# Mutations in a minibinder against the mouse Skint6 Ig-like domain

The target is the Ig-like C1-type domain of mouse Selection and upkeep of intraepithelial T-cells protein 6 (Skint6).

Target sequence: ATSSDIQILMHPPNSTGVRLECHSGGWFPQPHMEWRDSKGEYIPATSKSHSQDENEFFNMTMDLFIKSNSYWSAACYIQNFVTHQEESIS

Starting binder sequence: SEEEREAREEAERNFREALRIFEEMRKEAGGSGSEDDFSVTFRMSAKAAQIFLRLVQEYLREQQ

Co-folded model of the target and the binder:
Amino acid sequence: ATSSDIQILMHPPNSTGVRLECHSGGWFPQPHMEWRDSKGEYIPATSKSHSQDENEFFNMTMDLFIKSNSYWSAACYIQNFVTHQEESIS
Amino acid sequence: SEEEREAREEAERNFREALRIFEEMRKEAGGSGSEDDFSVTFRMSAKAAQIFLRLVQEYLREQQ
């Protein structure tokens, strides 16, 4: 199954920056997930993780720390390899 | 376009709400340290999320 429920989780910002998380659930099989900049170039994630619920659907999480003096944009992309359906959130 | 306008408005609304919530949290916590367990979550369209992340970055630069 695919999911369009994509969420951005934001932690309290401080003087050094802000931690953000991209969450998406209900995927089967495990999708590809990554950060990209506004030009479409890949941004290495700070970390990625997943879990499976009792129905074996994958819940994907990927986080990024934005320093106060860096990034001008970032987007969260998730792709279902089985259907070639692509969802993106930034 | 209409889709772009809607995405921008959604992103701006969510971002202002996040900042409002964080400001209120800081007043209540008074530096208790519970901030590390607190976060806000927004569901939004892909275009809105892209704008949202841009707003976050612009905000951080303004705090410098």

Every structure and binding outcome described here is a computed prediction rather than a measurement.

## F22->L and Q57->I

The starting design is the first parent sequence. Its F22, in helix 1, lies against target M10, H11, P12 and P13. Its Q57, in helix 2, touches target I66 and W72 and hydrogen-bonds to the backbone of W72 and S73. The predicted affinity conferred by F22->L and Q57->I roughly equals that of the parent sequence, which is retained.

L22 keeps target M10 and P12, while I57 meets target I66 and S73. The glutamine's hydrogen bonds appear dispensable, although the two mutations could be offsetting each other.

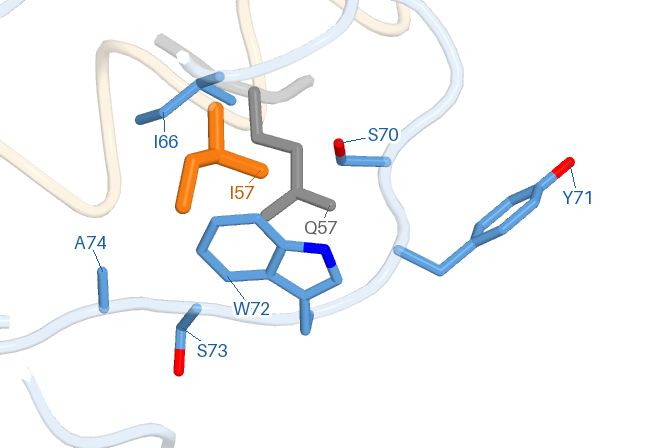
Q57->I near target I66, W72 and S73, with the old side chain gray, the new one orange and target residues blue. The close-ups each come from a single predicted structure, whose polar contacts are dashed; the text counts only contacts that most of the models share.

## A46->D, A49->N and Q64->L

In helix 2, A46 grazes target S88 and I89, and A49 rests on I89. The binder's terminal Q64 touches target S68. The variant with A46->D, A49->N and Q64->L is predicted to be a weaker binder than the parent sequence and is discarded.

D46 hydrogen-bonds to target S4, N49 meets target I8, and L64 reaches target N14, S15 and S68. Placing a polar amide against hydrophobic I8 may cost more than these contacts return.

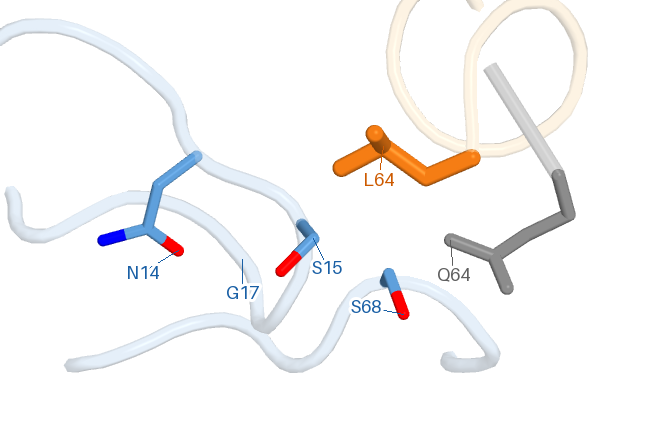
Q64->L beside target N14, S15 and S68.

## F22->Y, Q50->H and Q57->M

Binder F22 covers target M10 through P13, Q50 in helix 2 hydrogen-bonds through its backbone to target S90, and Q57 bonds to the backbone of target W72 and S73. Predicted binding after F22->Y, Q50->H and Q57->M is far worse than that of the parent sequence, which stays.

The candidate cannot be placed reliably on the target, so no contacts are available to explain the loss.

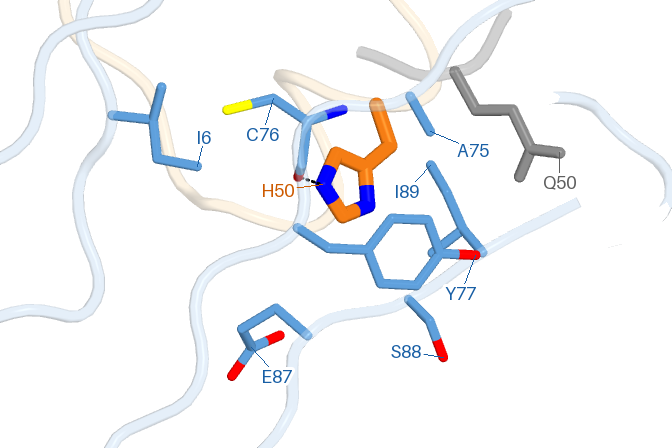
Q50->H with target A75, C76, S88 and I89.

## I21->R, Q50->E and L53->V

I21 in helix 1 has no consistent target contact, while Q50 and L53 in helix 2 both lie against target S90. With I21->R, Q50->E and L53->V, the interface is predicted to be better than that of the parent sequence. All three mutations are carried forward.

R21 still has no stable partner. E50 now touches target A75, and V53 meets target L20 and A74, while binder Y59 loses target P13. The compact, branched valine may help helix 2 settle against this hydrophobic patch, though its contribution is not isolated.

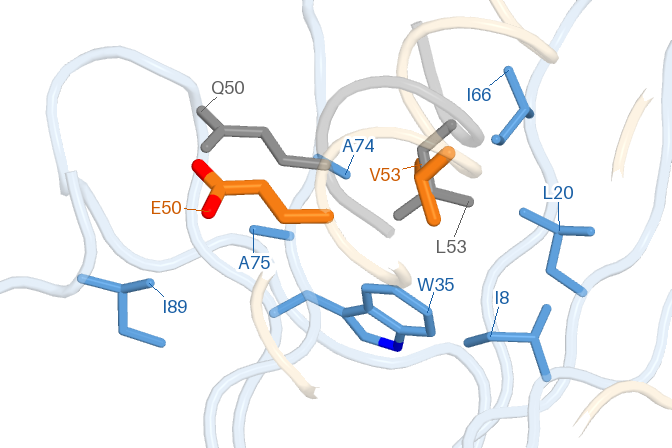
L53->V and Q50->E near target L20, A74 and A75.

## K47->F and R61->H

Both positions lie in helix 2, where K47 makes no lasting target contact and R61 leans on target Y71. With K47->F and R61->H, predicted affinity is neither clearly raised nor lowered, and the parent sequence stands.

F47 reaches target I89. H61 touches target S70 and Y71 and hydrogen-bonds to the S70 backbone. These gains may be balanced by binder Q57 losing target S73 and binder M25 losing target P12.

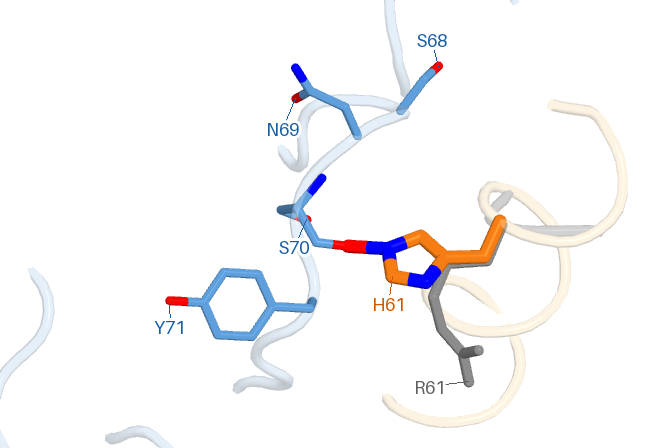
R61->H beside target S70 and Y71.

## F22->E, M44->Y and Q64->L

F22 covers target M10 through P13, and Q64 touches target S68. M44, in the binder's strand, pairs its backbone with target I6 and rests against I8. When F22->E, M44->Y and Q64->L are made, predicted binding goes down sharply, and the candidate is dropped.

No dependable bound arrangement emerges. A charged glutamate probably suits the target's methionine and prolines poorly, and tyrosine may be too bulky at position 44.

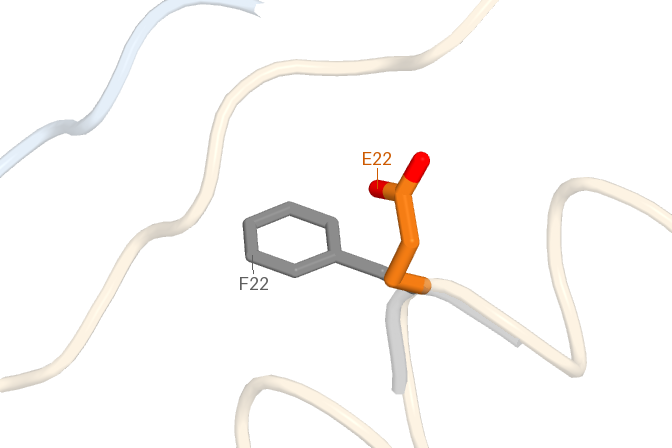
F22->E with the old binder laid onto the new pose and no target residue close enough to draw.

## S39->V, M44->N and V56->Y

S39, just before the binder's strand, touches target L9 and H11. M44 engages target I6 and I8, and V56 in helix 2 contacts target M10 and V18. The predicted affinity conferred by S39->V, M44->N and V56->Y falls far short of that of the parent sequence, so none is kept.

The binder's placement is again uncertain. Asparagine may remove useful hydrophobic cover from target I8, or tyrosine may crowd the space beside target M10.

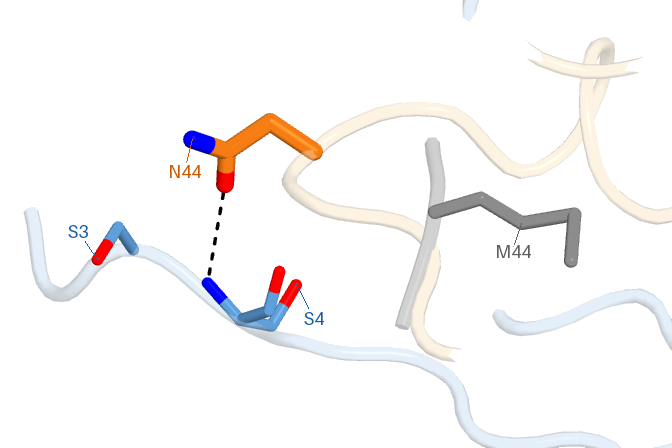
M44->N near target S3 and S4, with the old binder laid onto the new pose.

## R43->M and A46->F

R43, in the binder's strand, lies against target D5 and Q7, while A46 only brushes target S4 and I6. The variant with R43->M and A46->F is predicted to be neither appreciably stronger nor weaker than the parent sequence and is not adopted.

M43 contacts target D5, I6 and Q7, and F46 spreads over target S4, D5, I6 and I78. The added packing may merely compensate for removing a positive charge near D5.

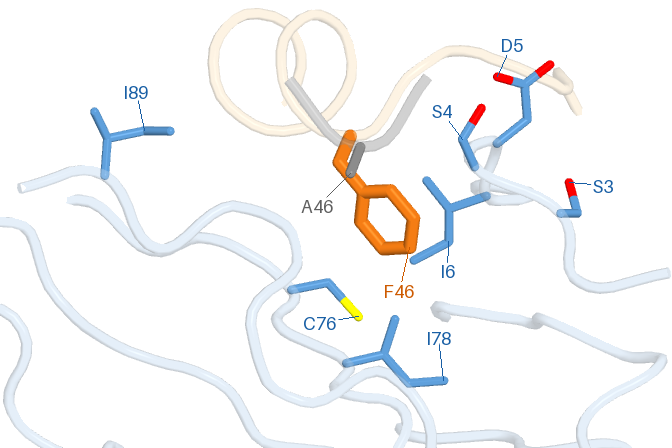
A46->F among target S4, D5, I6 and I78.

## S39->F and V53->W

Binder S39 touches target L9 and H11, and V53 sits on target L20 and A74. Modelled binding after S39->F and V53->W is worse than that of the parent sequence, which is kept.

F39 has the same partners as the serine. W53 reaches target L20, W35, I66, A75 and C76, but binder R43 loses target D5 and Q7. The large indole may shift the binder enough to disturb packing along its strand.

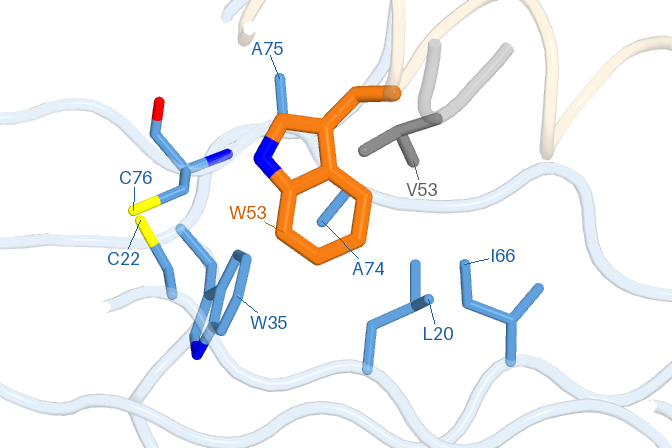
V53->W among target L20, W35, I66 and C76.

## S39->M and Q57->M

S39 lies beside target L9 and H11, while Q57 touches target W72 and S73 and hydrogen-bonds to their backbone. The computed interface for S39->M and Q57->M is about as good as that of the parent sequence, which remains in place.

M39 finds no additional partner, and M57 rests against target I66, S70 and W72. Nonpolar packing at position 57 plausibly replaces the lost hydrogen bonds.

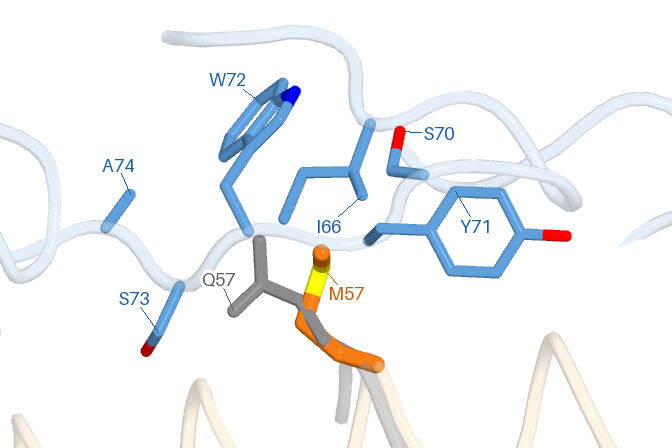
Q57->M near target I66, S70 and W72.

## R26->M and A46->I

In the parent sequence, R26 in helix 1 has no persistent target contact, and A46 skims target S4 and I6. With R26->M and A46->I, expected affinity is essentially neither raised nor lowered, and neither mutation is retained.

M26 remains unengaged, while I46 settles against target S4 and I6. As with phenylalanine, a larger hydrophobic residue at position 46 seems to add contact without much benefit.

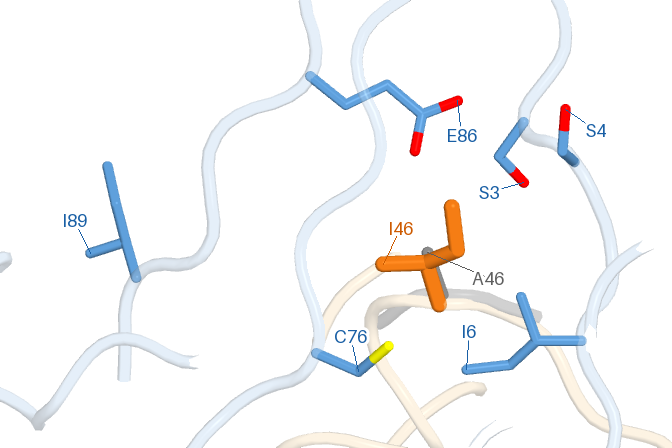
A46->I beside target S4, I6 and I89.

## E35->L and M44->Y

E35, in the loop after helix 1, scarcely reaches target P12. M44 pairs with the backbone of target I6 and covers I8. When E35->L and M44->Y are made, predicted binding drops steeply, and the parent sequence is retained.

L35 rests on target P12, and Y44 keeps both of the methionine's interactions. Binder M25, T41 and E50 lose target P12, Q7 and A75, respectively, but other contacts form, so the contacts do not explain a drop this large. Every candidate replacing M44 fares very poorly, suggesting a need for its flexible, nonpolar side chain.

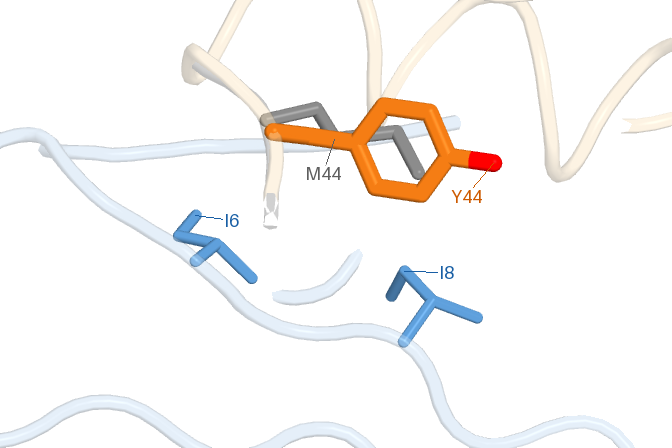
M44->Y against target I6 and I8.

## T41->M and Q57->I

T41, in the binder's strand, touches target Q7, and Q57 hydrogen-bonds to the backbone of target W72 and S73. The predicted affinity conferred by T41->M and Q57->I exceeds that of the parent sequence, and both are carried forward.

M41 extends across target Q7, L9 and H23, and I57 contacts target I66, Y71, W72 and S73. The longer methionine appears to cover more of the target's sheet, while isoleucine trades hydrogen bonds for hydrophobic packing. Either or both could supply the gain.

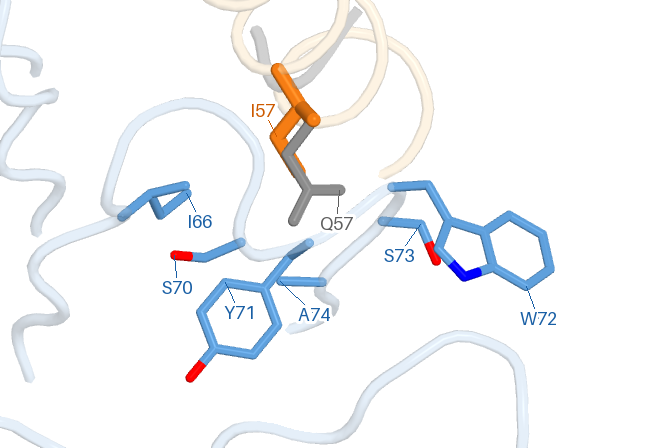
Q57->I among target I66, Y71, W72 and S73.

## F38->Y, A46->P and K47->L

Binder loop residue F38 brushes target H11 and P12. A46 makes a backbone hydrogen bond with target S4 and touches I89, whereas K47 has no regular partner. The variant with F38->Y, A46->P and K47->L is predicted to be a slightly stronger binder and becomes the parent sequence.

Y38 and P46 make only glancing contacts, L47 makes no consistent one, and binder M41 loses target H23. The contacts do not account for the small gain, although proline might stiffen the start of helix 2.

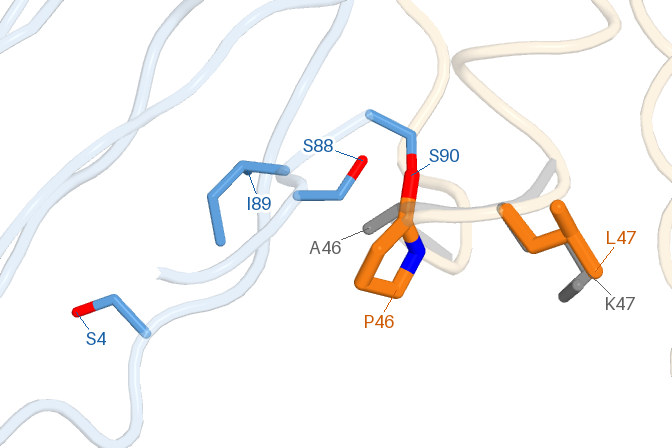
A46->P and K47->L near target S4, S88 and I89.

## V40->I and R61->S

V40, in the binder's strand, pairs with the backbone of target M10. R61 touches target N69 and W72 and hydrogen-bonds to the Y71 backbone. Predicted binding after V40->I and R61->S is worse than that of the parent sequence, so both are discarded.

I40 preserves the backbone pairing, but S61 hardly reaches target N69, and binder R43 loses its salt bridge to target D5. Serine is probably too short to hold the target loop around Y71.

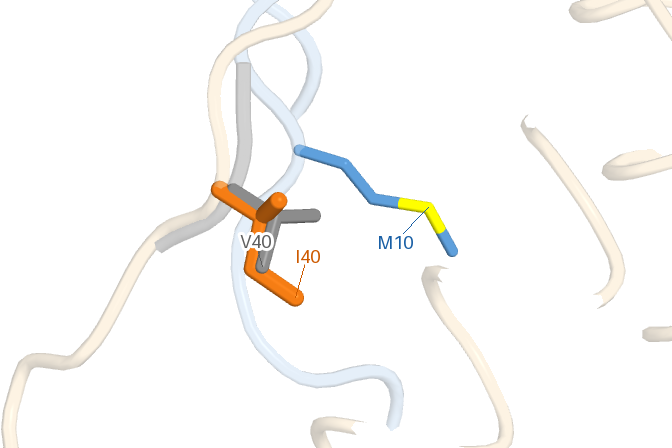
V40->I beside target M10.

## F22->L, E35->P and I57->Q

Binder F22 covers target M10 through P13, E35 has no stable contact, and I57 lies against target I66 and Y71 through S73. With F22->L, E35->P and I57->Q, the interface is predicted to be worse than that of the parent sequence, which stands.

L22 gives up target P13, and P35 only grazes the target. Q57 hydrogen-bonds to target S70 and the backbone of W72 and S73, but these bonds may not repay the cost of removing water from its amide. The salt bridge from binder R43 to target D5 is also lost.

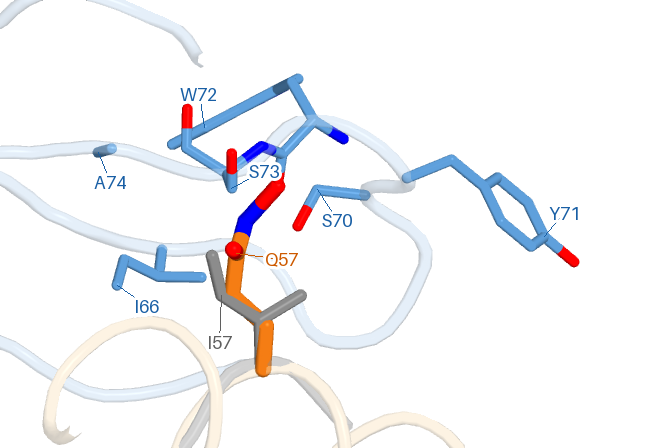
I57->Q near target I66, S70, W72 and S73.

## F22->L and V53->I

F22 again starts against target M10 through P13, and V53 rests on target L20 and A74. With F22->L and V53->I, predicted affinity is raised relative to the parent sequence, and both mutations are adopted.

L22 holds target M10, H11 and P12. I53 keeps the valine's partners and adds target W35. Because L22 also appears in candidates that bring no gain, I53 is the more plausible contributor, though it is not tested alone. It extends valine's branched shape by one carbon without the bulk of tryptophan.

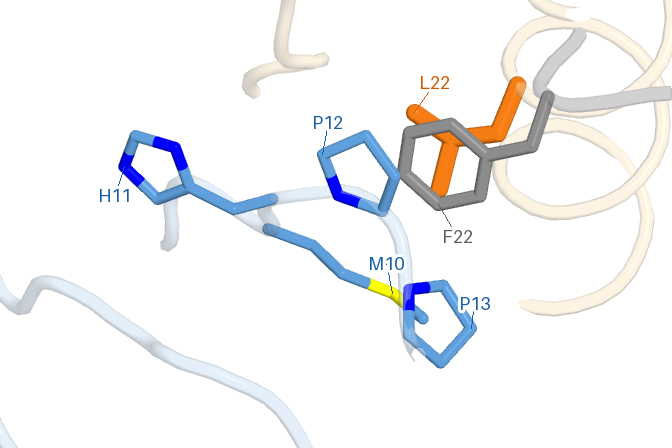
F22->L alongside target M10, H11, P12 and P13.

## L19->N and L60->F

L19 in helix 1 lightly touches target M10, and L60 in helix 2 nestles against target G17, V18 and I66. When L19->N and L60->F are made, predicted binding goes down greatly, and the parent sequence is kept.

N19 remains marginal to the interface. F60 leaves the leucine's site for target M10 and P13, and binder F52 loses M10. The ring may not fit where leucine does, and asparagine, a poor helix former, may also destabilize the binder.

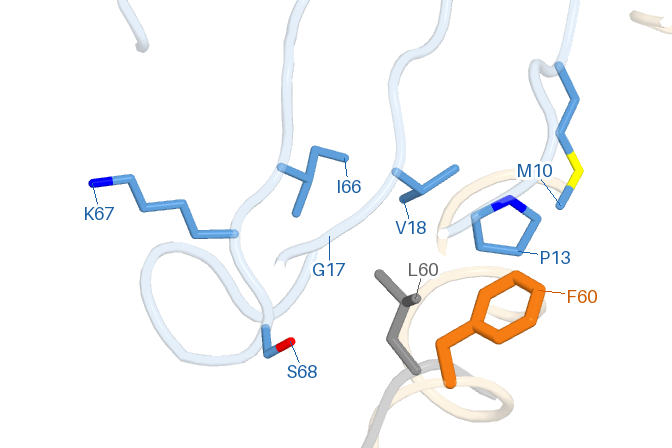
L60->F among target M10, P13, G17, V18 and I66.

## M41->T and I57->Q

Binder M41 spans target Q7, L9 and H23, and I57 touches target I66 and S73. The predicted affinity conferred by M41->T and I57->Q, which restore the starting residues, trails that of the parent sequence. Neither is kept.

T41 reaches only target Q7. Q57 hydrogen-bonds to target S70 and W72, while binder L60 loses target I66. The result again suggests that the nonpolar pair suits these sites better, without separating the two positions.

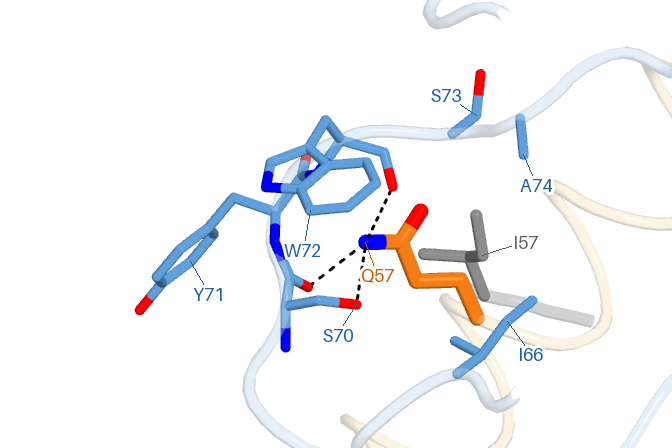
I57->Q beside target I66, S70, Y71 and W72.

## Final design and target preferences

The best design is the candidate made by F22->L and V53->I, and it is predicted to bind far better than the start. In total it carries I21->R, F22->L, F38->Y, T41->M, A46->P, K47->L, Q50->E, L53->I and Q57->I.

Final binder sequence: SEEEREAREEAERNFREALRRLEEMRKEAGGSGSEDDYSVMFRMSPLAAEIFIRLVIEYLREQQ

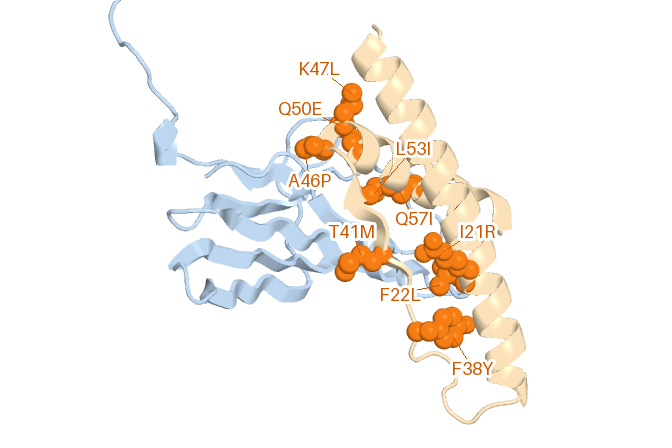
The final complex, with the target pale blue, the binder pale orange and side chains that differ from the start as orange spheres.

The predictions favor a binder strand whose V40, F42 and M44 form backbone hydrogen bonds with target M10, I8 and I6. Along it, they favor a long nonpolar side chain at 41 to cover target Q7, L9 and H23, and methionine at 44 against target I8. Binder R43 adds a salt bridge to target D5, although one candidate tolerates methionine there.

On the helices, the predictions favor medium-sized hydrophobic residues: isoleucine at 53 against target L20, W35 and A74, isoleucine at 57 against target I66 and S73, and leucine at 60 against target G17, V18 and I66. Leucine or phenylalanine at 22 joins binder F52 and V56 around target M10. Arginine or histidine at 61 reaches the target loop at Y71.

Because the mutations are tested in groups, the substitutions to avoid are inferred. The predictions disfavor candidates with glutamate or tyrosine at 22, tyrosine or asparagine at 44, asparagine at 19 or 49, serine at 61, or large aromatics at 53, 56 or 60. Larger hydrophobic side chains at 39, and phenylalanine or isoleucine at 46, show no predicted benefit. Overall, predicted binding seems to depend more on well-fitted nonpolar packing beside the paired strand than on extra bulk or added side-chain hydrogen bonds.